# Side-chain swaps in a nanobody against the signal recognition particle

The target was a signal recognition particle sequence from Hyphomicrobiales, possibly a single domain.

Target: MKGILTAIAVFGFCTAAQASDVKSSQLANRLGSVLASEEACGLTYDQGAIEKFISANVAADDMSFPSMLDVMTNGNRVSLERMSPSQKTAHCTQVRRVAKSYKFVN

Starting nanobody, numbered sequentially along the chain: EVQLVESGGGVVQPGGSLRLSCAASGFTFSTSNTYWYRQAAGIERELIATITSTGLTAYVDSVKGRFTISRDNSENTMYLQMNSLRAEDTGLYYCARMEKFLSDKAYWGQGTLVTVSS

A model of the two together, with the target as the first chain:
Amino acid sequence: MKGILTAIAVFGFCTAAQASDVKSSQLANRLGSVLASEEACGLTYDQGAIEKFISANVAADDMSFPSMLDVMTNGNRVSLERMSPSQKTAHCTQVRRVAKSYKFVN
Amino acid sequence: EVQLVESGGGVVQPGGSLRLSCAASGFTFSTSNTYWYRQAAGIERELIATITSTGLTAYVDSVKGRFTISRDNSENTMYLQMNSLRAEDTGLYYCARMEKFLSDKAYWGQGTLVTVSS
Repeated sequence: MKGILTAIAVFGFCTAAQASDVKSSQLANRLGSVLASEEACGLTYDQGAIEKFISANVAADDMSFPSMLDVMTNGNRVSLERMSPSQKTAHCTQVRRVAKSYKFVN
Repeated sequence: EVQLVESGGGVVQPGGSLRLSCAASGFTFSTSNTYWYRQAAGIERELIATITSTGLTAYVDSVKGRFTISRDNSENTMYLQMNSLRAEDTGLYYCARMEKFLSDKAYWGQGTLVTVSS
């Protein structure tokens, strides 16, 4: 009984981690854009909500995701600095909608 | 129209080196984040390296210290220098560009084949 349950859990986690490479990098890009926009758009994100979002969408053994997210967040921050005021207004309008959808803001 | 064209693949012995190129057109390369992926037979396509528009890089553990990603904005080209190649590095190598800002759409090249065999 116990050995079967342990084996099922191990296989499930390993399988999820290996299947996520393209999806994981796309998520890092999207999330990095949203995280980079927090200060620039005058938002304050719920840290617990960020943790819950990552836990639900990123495999627990995806060792590359944290460094990919860091790289994408910094790159998006630089891109934000180059926006005109109108481009920034349009960008932040969409970011607020996405952040609300992710439950990072009310 | 966004285009990405990989080149530089070939056959090489273990321990050898190759330099891949990704020629980009149809978008502003200098403000884009770009990626290298590879796909071995029977395995899903995996990310191996990325470089941001600002030159920040990241690598998966299996290639760290052996592969170097770089870019030349004046030539609209991204590169992958691959050193100390191993049999498990065999596969089809793709460059990719993700849409900026809140999109999961990606643009892919056709791939260049790398074979590491004795």

All structures and binding effects here were computed, and would need confirming by experiment.

## Tryptophan in place of Asn33

Asn33, in the binder's CDR1 loop, only grazed the target's Asn29 and Met72. Introducing tryptophan was a predicted setback for binding, and the starting sequence remained the working design. The candidate could not be placed reliably on the target, perhaps because the indole needed more room than the site offered.

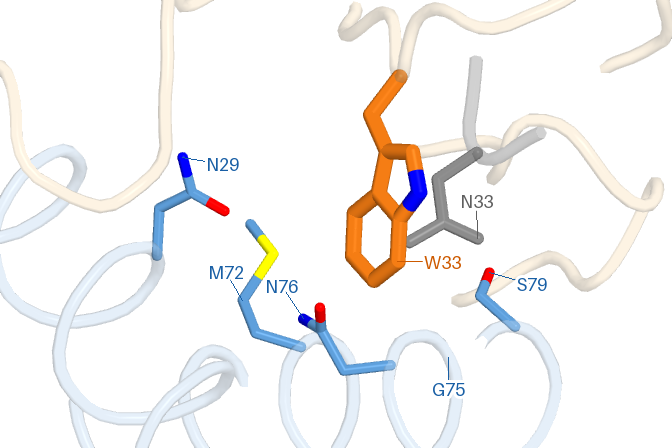
Tryptophan (orange) in place of Asn33 (gray), with target residues in blue, including Asn29, Met72 and Asn76. These views use one predicted model apiece and draw its polar contacts as dashes; some don't hold up in repeat predictions, and the text doesn't count them.

## Glutamine in place of Leu102

Leu102 in CDR3 rested against the target's Gln94, Val95 and Val98. Little effect on affinity was expected from glutamine, and leucine stayed. In a shifted pose, glutamine only brushed target Arg30 and Gln94. Other changes may have compensated, including a new hydrogen bond from binder Lys100 to target Asn76.

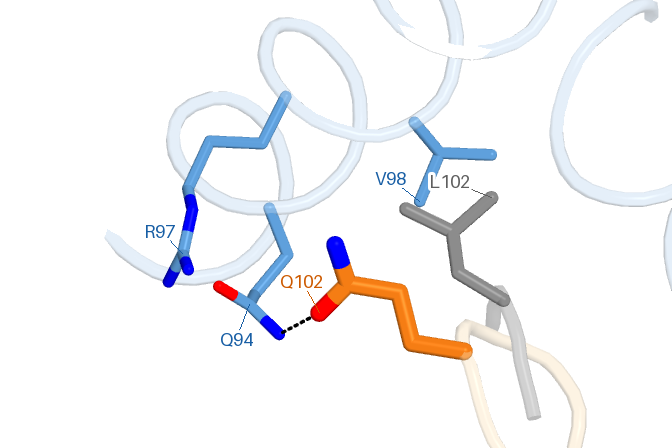
Glutamine in place of Leu102, with target Gln94, Arg97 and Val98, the old binder overlaid on the new pose.

## Asparagine in place of Asp104

Asp104 in CDR3 made a backbone hydrogen bond with the target's Gln26. Asparagine was predicted to be neutral for binding and was not adopted. It kept that bond and added packing against target Arg30, so the negative charge appeared dispensable.

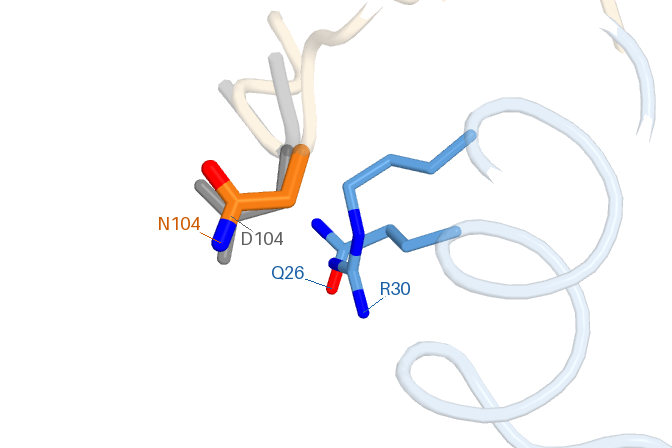
Asparagine in place of Asp104, with target Gln26 and Arg30.

## Phenylalanine in place of Leu102

This swap put an aromatic ring where Leu102 met the target's Gln94, Val95 and Val98. It was a neutral change for modelled binding, and leucine remained. The ring kept those partners and also reached target Val34 and His91, but the broader contact brought no evident advantage.

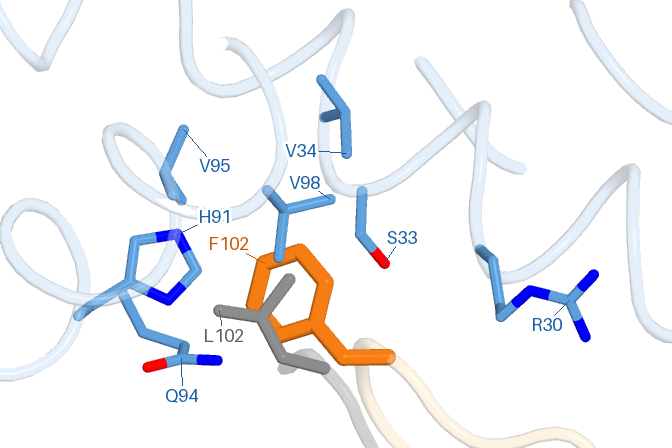
Phenylalanine in place of Leu102, with target residues including Val34, His91, Gln94, Val95 and Val98.

## Histidine in place of Leu102

Histidine brought a more polar ring to Leu102's site against target Gln94, Val95 and Val98. The computed effect on affinity was negligible, and the swap was set aside. The pose moved, leaving histidine skimming target Arg30. New hydrogen bonds, from binder Asn33 to target Asn29 and binder Ser53 to target Ser79, may have offset the lost packing.

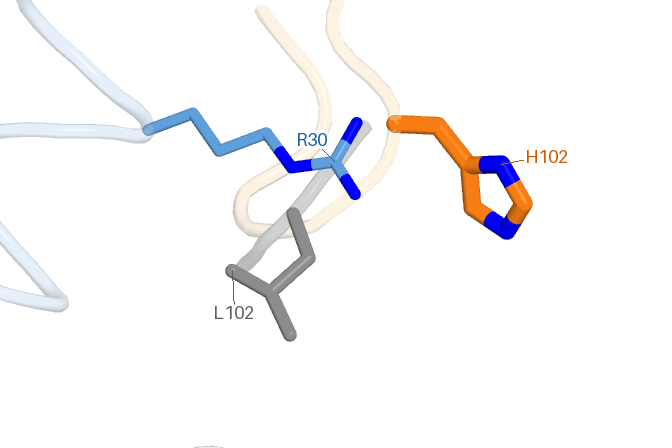
Histidine in place of Leu102, with target Arg30, the old binder overlaid on the new pose.

## Arginine in place of Ser53

Ser53 in CDR2 lay in light contact with the target's Ser79. Arginine was predicted to be unfavorable for binding, so serine stayed. No dependable binding geometry emerged. A long, positive side chain may have been crowded here, or repelled by the target's nearby Arg82.

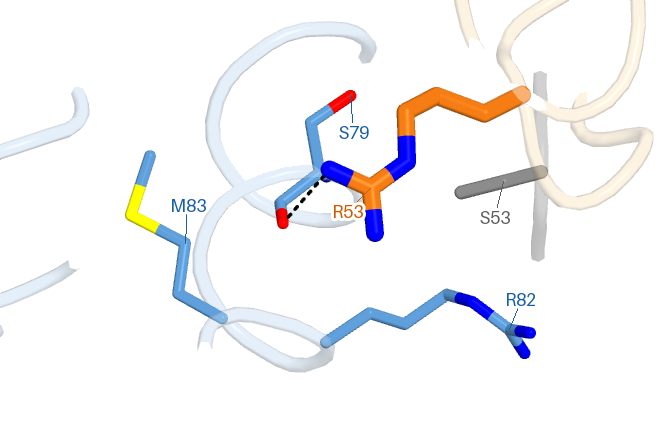
Arginine in place of Ser53, with target Ser79, Arg82 and Met83.

## Serine in place of Asp104

Serine shortened the side chain of Asp104, which shared a backbone hydrogen bond with target Gln26. In this binder it was a computed setback for binding and was dropped. The candidate's placement was uncertain. Since asparagine had been tolerated, the shape common to aspartate and asparagine may have supported the loop.

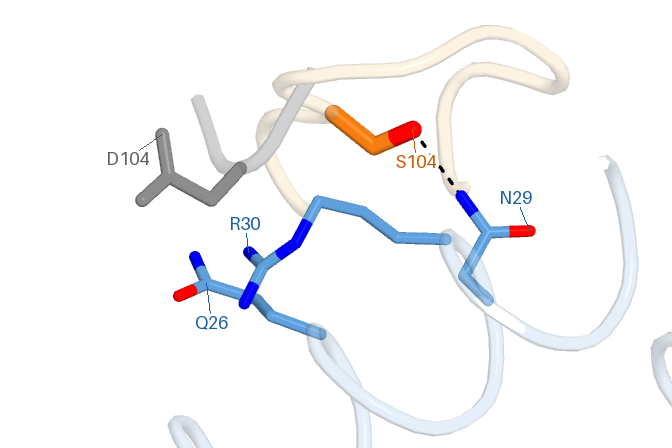
Serine in place of Asp104, with target Gln26, Asn29 and Arg30.

## Arginine in place of Tyr59

Tyr59 in CDR2 scarcely reached the target's Met68. No appreciable effect on affinity was expected from arginine, and tyrosine was retained. Arginine found no consistent target partner, suggesting that this position contributed little to recognition.

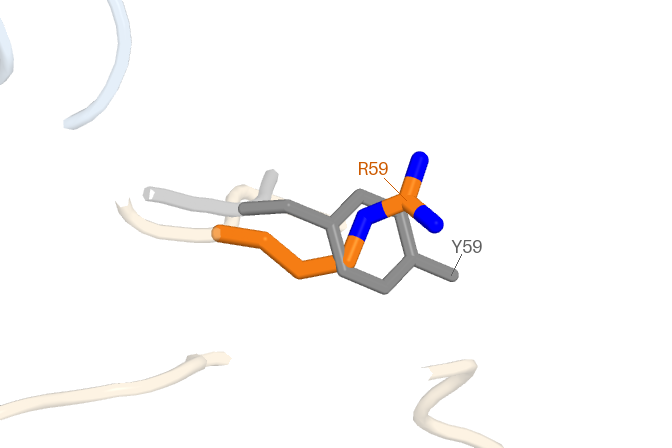
Arginine in place of Tyr59, with no target residue near enough to be drawn.

## Valine in place of Thr54

Thr54 in CDR2 leaned on the target's Val78. Valine was predicted to be favorable for binding and entered the working design. It touched both Gly75 and Val78 of the target. Exchanging a hydroxyl for a methyl probably suited this nonpolar patch while adding little bulk.

The pose also shifted, so the gain may not have been purely local. Binder Asn33 formed a hydrogen bond to target Asn29, binder Phe101 traded target Met83 for Val98, and binder Leu102 left target Gln94 and Val95.

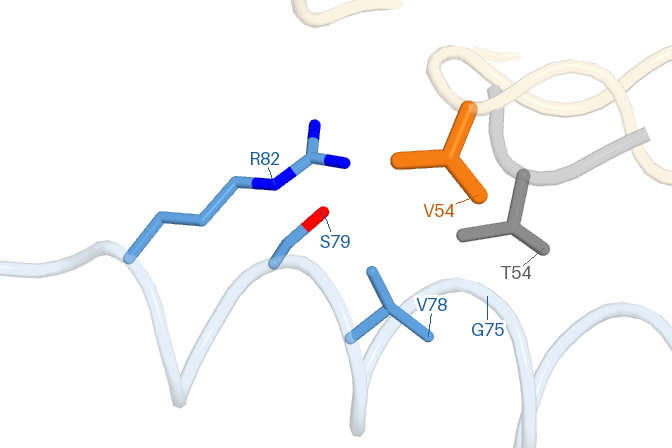
Valine in place of Thr54, with target Gly75, Val78, Ser79 and Arg82.

## Isoleucine in place of Phe101

Phe101 in CDR3 now lay against the target's Gln94, Val95 and Val98. Introduced here, isoleucine was a neutral change for predicted binding and was not kept. It met target Ser33 and Gln94, while binder Leu102 moved from target Val98 to Gln94, apparently an even exchange.

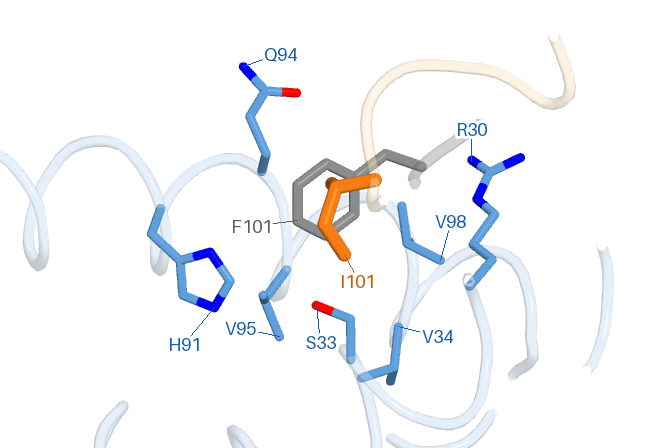
Isoleucine in place of Phe101, with target residues including Ser33, Gln94, Val95 and Val98.

## Asparagine in place of Ser103

Ser103 in CDR3 made only glancing contact with the target's Arg30. Asparagine had essentially no computed effect on affinity, and serine remained. Its contact with target Asn29 was similarly faint, as might be expected at the margin of an interface.

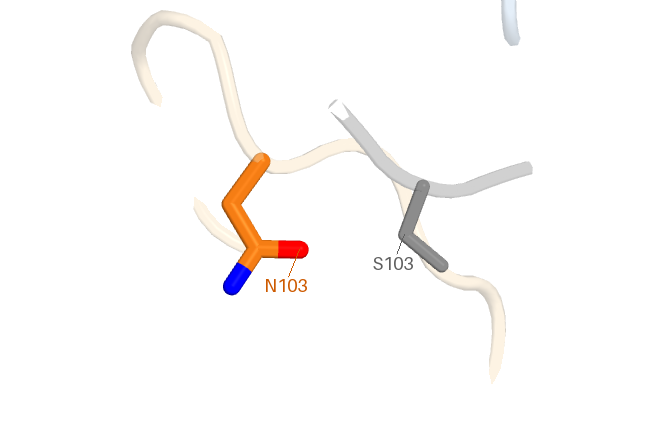
Asparagine in place of Ser103, the old binder overlaid on the new pose, with no target residue close enough to show.

## Leucine in place of Val54

The binder's Val54 sat against target Gly75 and Val78. Leucine was predicted to be strongly unfavorable for binding, and valine stayed. No convincing complex was obtained. Threonine and valine are both compact and branch near the backbone, so leucine's longer reach probably exceeded the space beside the target helix.

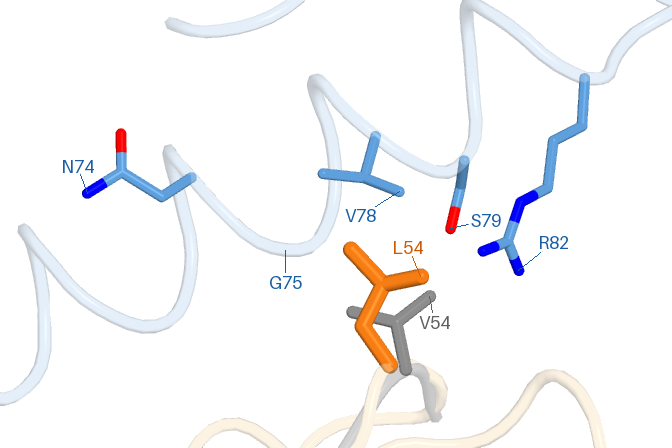
Leucine in place of Val54, overlaid on the earlier design's pose, with target residues including Gly75 and Val78.

## Valine in place of Leu56

Leu56 in CDR2 contacted the target's Asn74. Introducing valine was a setback for modelled binding, so leucine was retained. Valine met target Val78 instead, in an altered pose. Despite some new contacts, binder Asn33 lost its hydrogen bond to target Asn29, and binder Thr50 left target Met68 and Met72. Leucine's length may have helped to orient the nanobody.

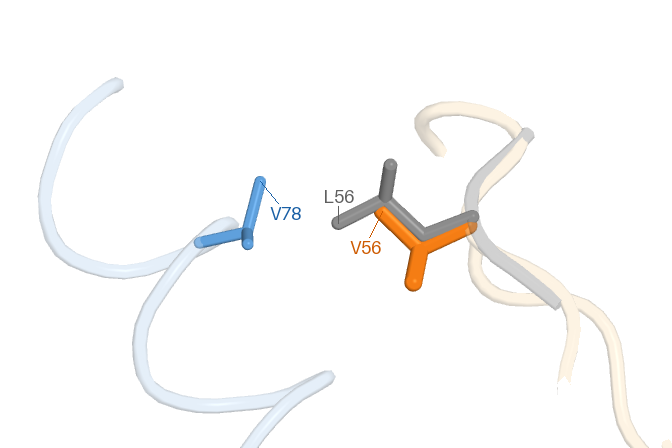
Valine in place of Leu56, with target Val78, the old binder overlaid on the new pose.

## Leucine in place of Phe101

Phe101 still covered the target's Gln94, Val95 and Val98. The predicted effect of leucine on affinity was beneficial, and it joined Val54 in the working design. Leucine preserved that packing and added a backbone hydrogen bond with target Arg30. Its shape probably let the loop settle while still reaching the target valines, which isoleucine had given up.

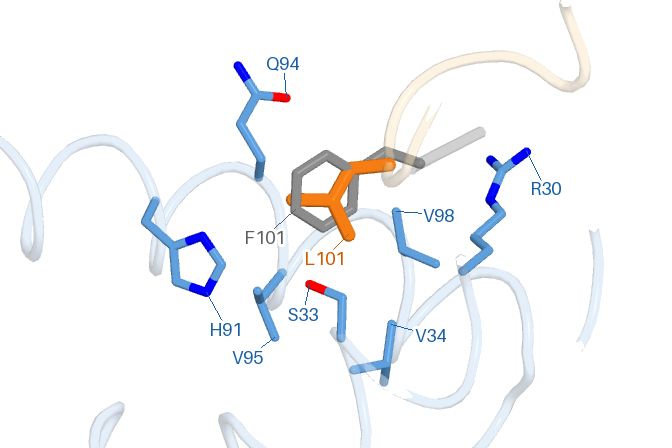
Leucine in place of Phe101, with target residues including Arg30, Gln94, Val95 and Val98.

## Arginine in place of Thr50

Thr50 in CDR2 rested on the target's Met72. Arginine was computed to be highly unfavorable for binding and was discarded. The candidate had no well-defined position on the target. A large, charged group was probably hard to bury against the nonpolar surface formed by target Met68, Val71 and Met72.

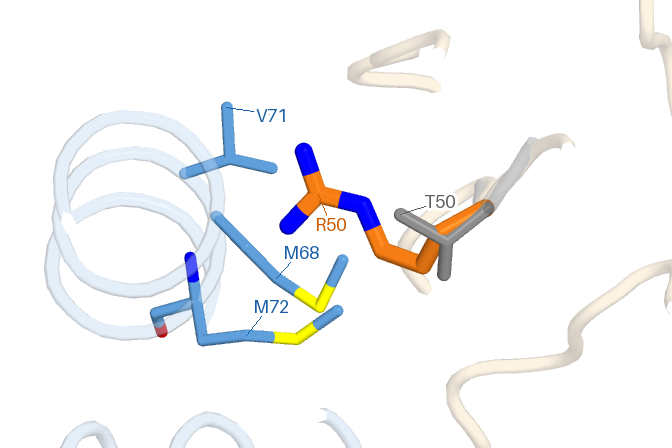
Arginine in place of Thr50, overlaid on the earlier design's pose, with target Met68, Val71 and Met72.

## Leucine in place of Val54, alongside Leu101

With Leu101 now in the binder, Val54 still touched target Gly75 and Val78. Introduced into this background, leucine at position 54 was a large predicted setback for binding, and valine was kept. Again no reliable pose emerged, consistent with a local size limit that the CDR3 swap did not relieve.

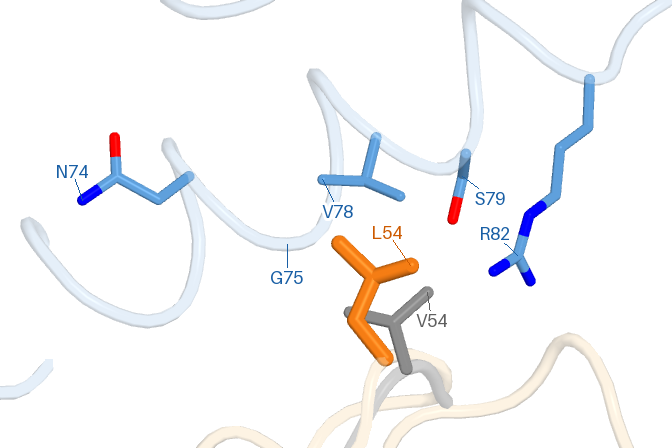
Leucine in place of Val54, overlaid on the earlier design's pose, with target residues including Asn74, Gly75 and Val78.

## Threonine in place of Leu102

By now, binder Leu102 packed only against the target's Gln94. Little change in affinity was expected with threonine, and the working design stood. Threonine just reached target Arg30, while binder Met98 gained a backbone hydrogen bond with target Asn29. Packing at position 102 again seemed replaceable.

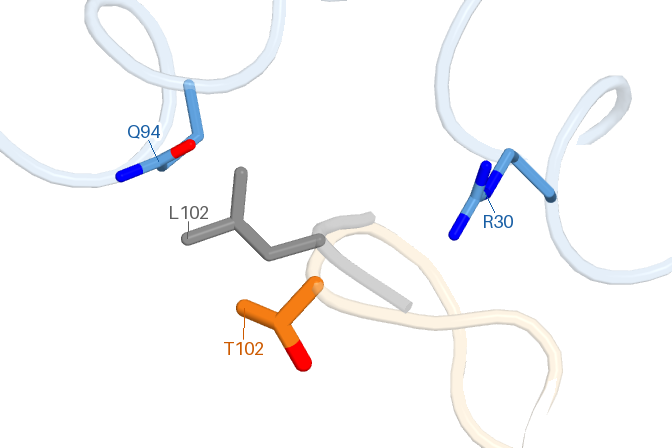
Threonine in place of Leu102, with target Arg30 and Gln94.

## Leucine in place of Met98

Met98 in CDR3 lay along the target's Ser25 and Gln26. Leucine was neutral for predicted binding and was not carried forward. It held the same contacts, as suited a nonpolar residue of similar size. It also added a backbone hydrogen bond with target Asn29, and the contacts did not explain why this gave no benefit.

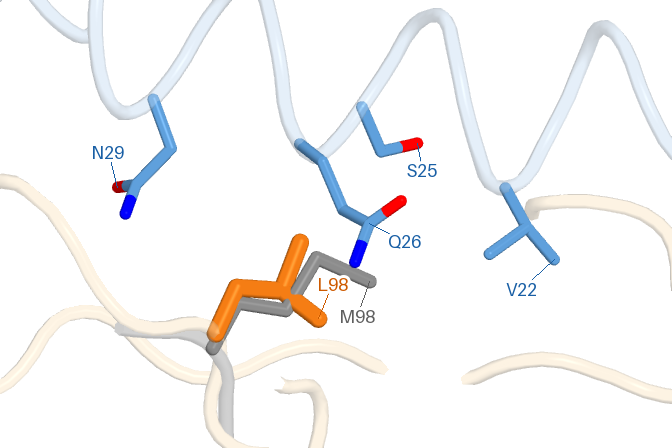
Leucine in place of Met98, with target Val22, Ser25, Gln26 and Asn29.

## Tyrosine in place of Ala58

Ala58 in CDR2 touched the target's Val71. Introduced into this binder, tyrosine was a predicted improvement for binding and was adopted. It lay against target Ser67 and Met68 instead, where its broad ring probably covered helix surface that a methyl group could not.

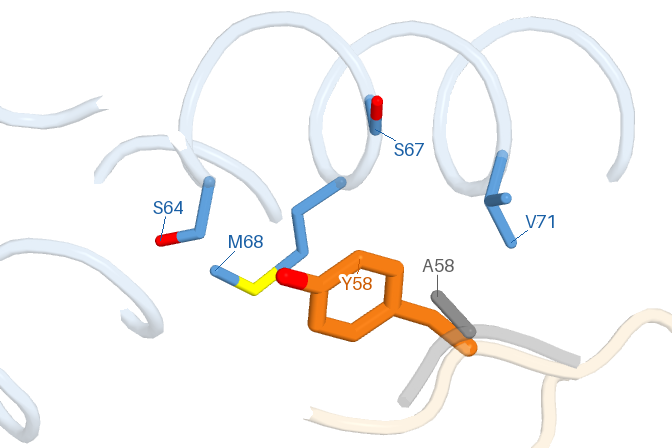
Tyrosine in place of Ala58, with target Ser64, Ser67, Met68 and Val71.

## The resulting design

The best design combined valine in place of Thr54, tyrosine in place of Ala58 and leucine in place of Phe101. Its predicted binding was far better than that of the starting nanobody, and its interface was modelled with confidence. The hydrogen bond between binder Leu101 and target Arg30 did not persist in this model, although packing against target Gln94 and Val98 did.

Final nanobody: EVQLVESGGGVVQPGGSLRLSCAASGFTFSTSNTYWYRQAAGIERELIATITSVGLTYYVDSVKGRFTISRDNSENTMYLQMNSLRAEDTGLYYCARMEKLLSDKAYWGQGTLVTVSS

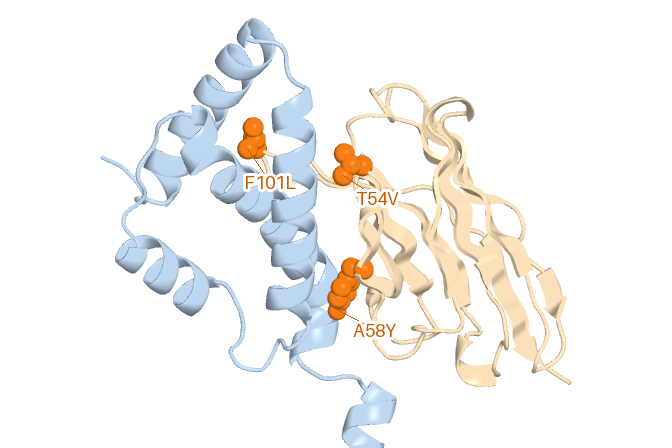
The whole final complex, with the target pale blue, the binder pale orange and side chains that differ from the start as orange spheres.

## What this target asked of a binder

The predictions favored nonpolar or aromatic side chains sized to fit the target's helices. In CDR2, that meant a compact valine at 54 against target Gly75 and Val78, leucine's reach at 56 toward target Asn74, and tyrosine at 58 over target Ser67 and Met68, with the small Thr50 retained on target Met72. In CDR3, leucine at 101 suited the surface around target Gln94 and Val98 better than phenylalanine or isoleucine, and position 104 accepted aspartate or asparagine.

Hydrogen bonds completed the modelled interface. Binder Asn33, Tyr35 and Glu99 converged on target Asn29, while binder Tyr37, Ser53, Lys100 and Asp104 paired with target Ser25, Ser79, Asn76 and Gln26, respectively. Several of these binder residues were never varied, so their individual importance remained untested.

Binder positions 59, 98, 102 and 103 tolerated the swaps tried but offered no gain. The predictions weighed against tryptophan at 33, arginine at 53, and shortening to valine at 56 or serine at 104. They weighed most heavily against arginine at 50 and leucine at 54, where the target appeared to leave little spare room.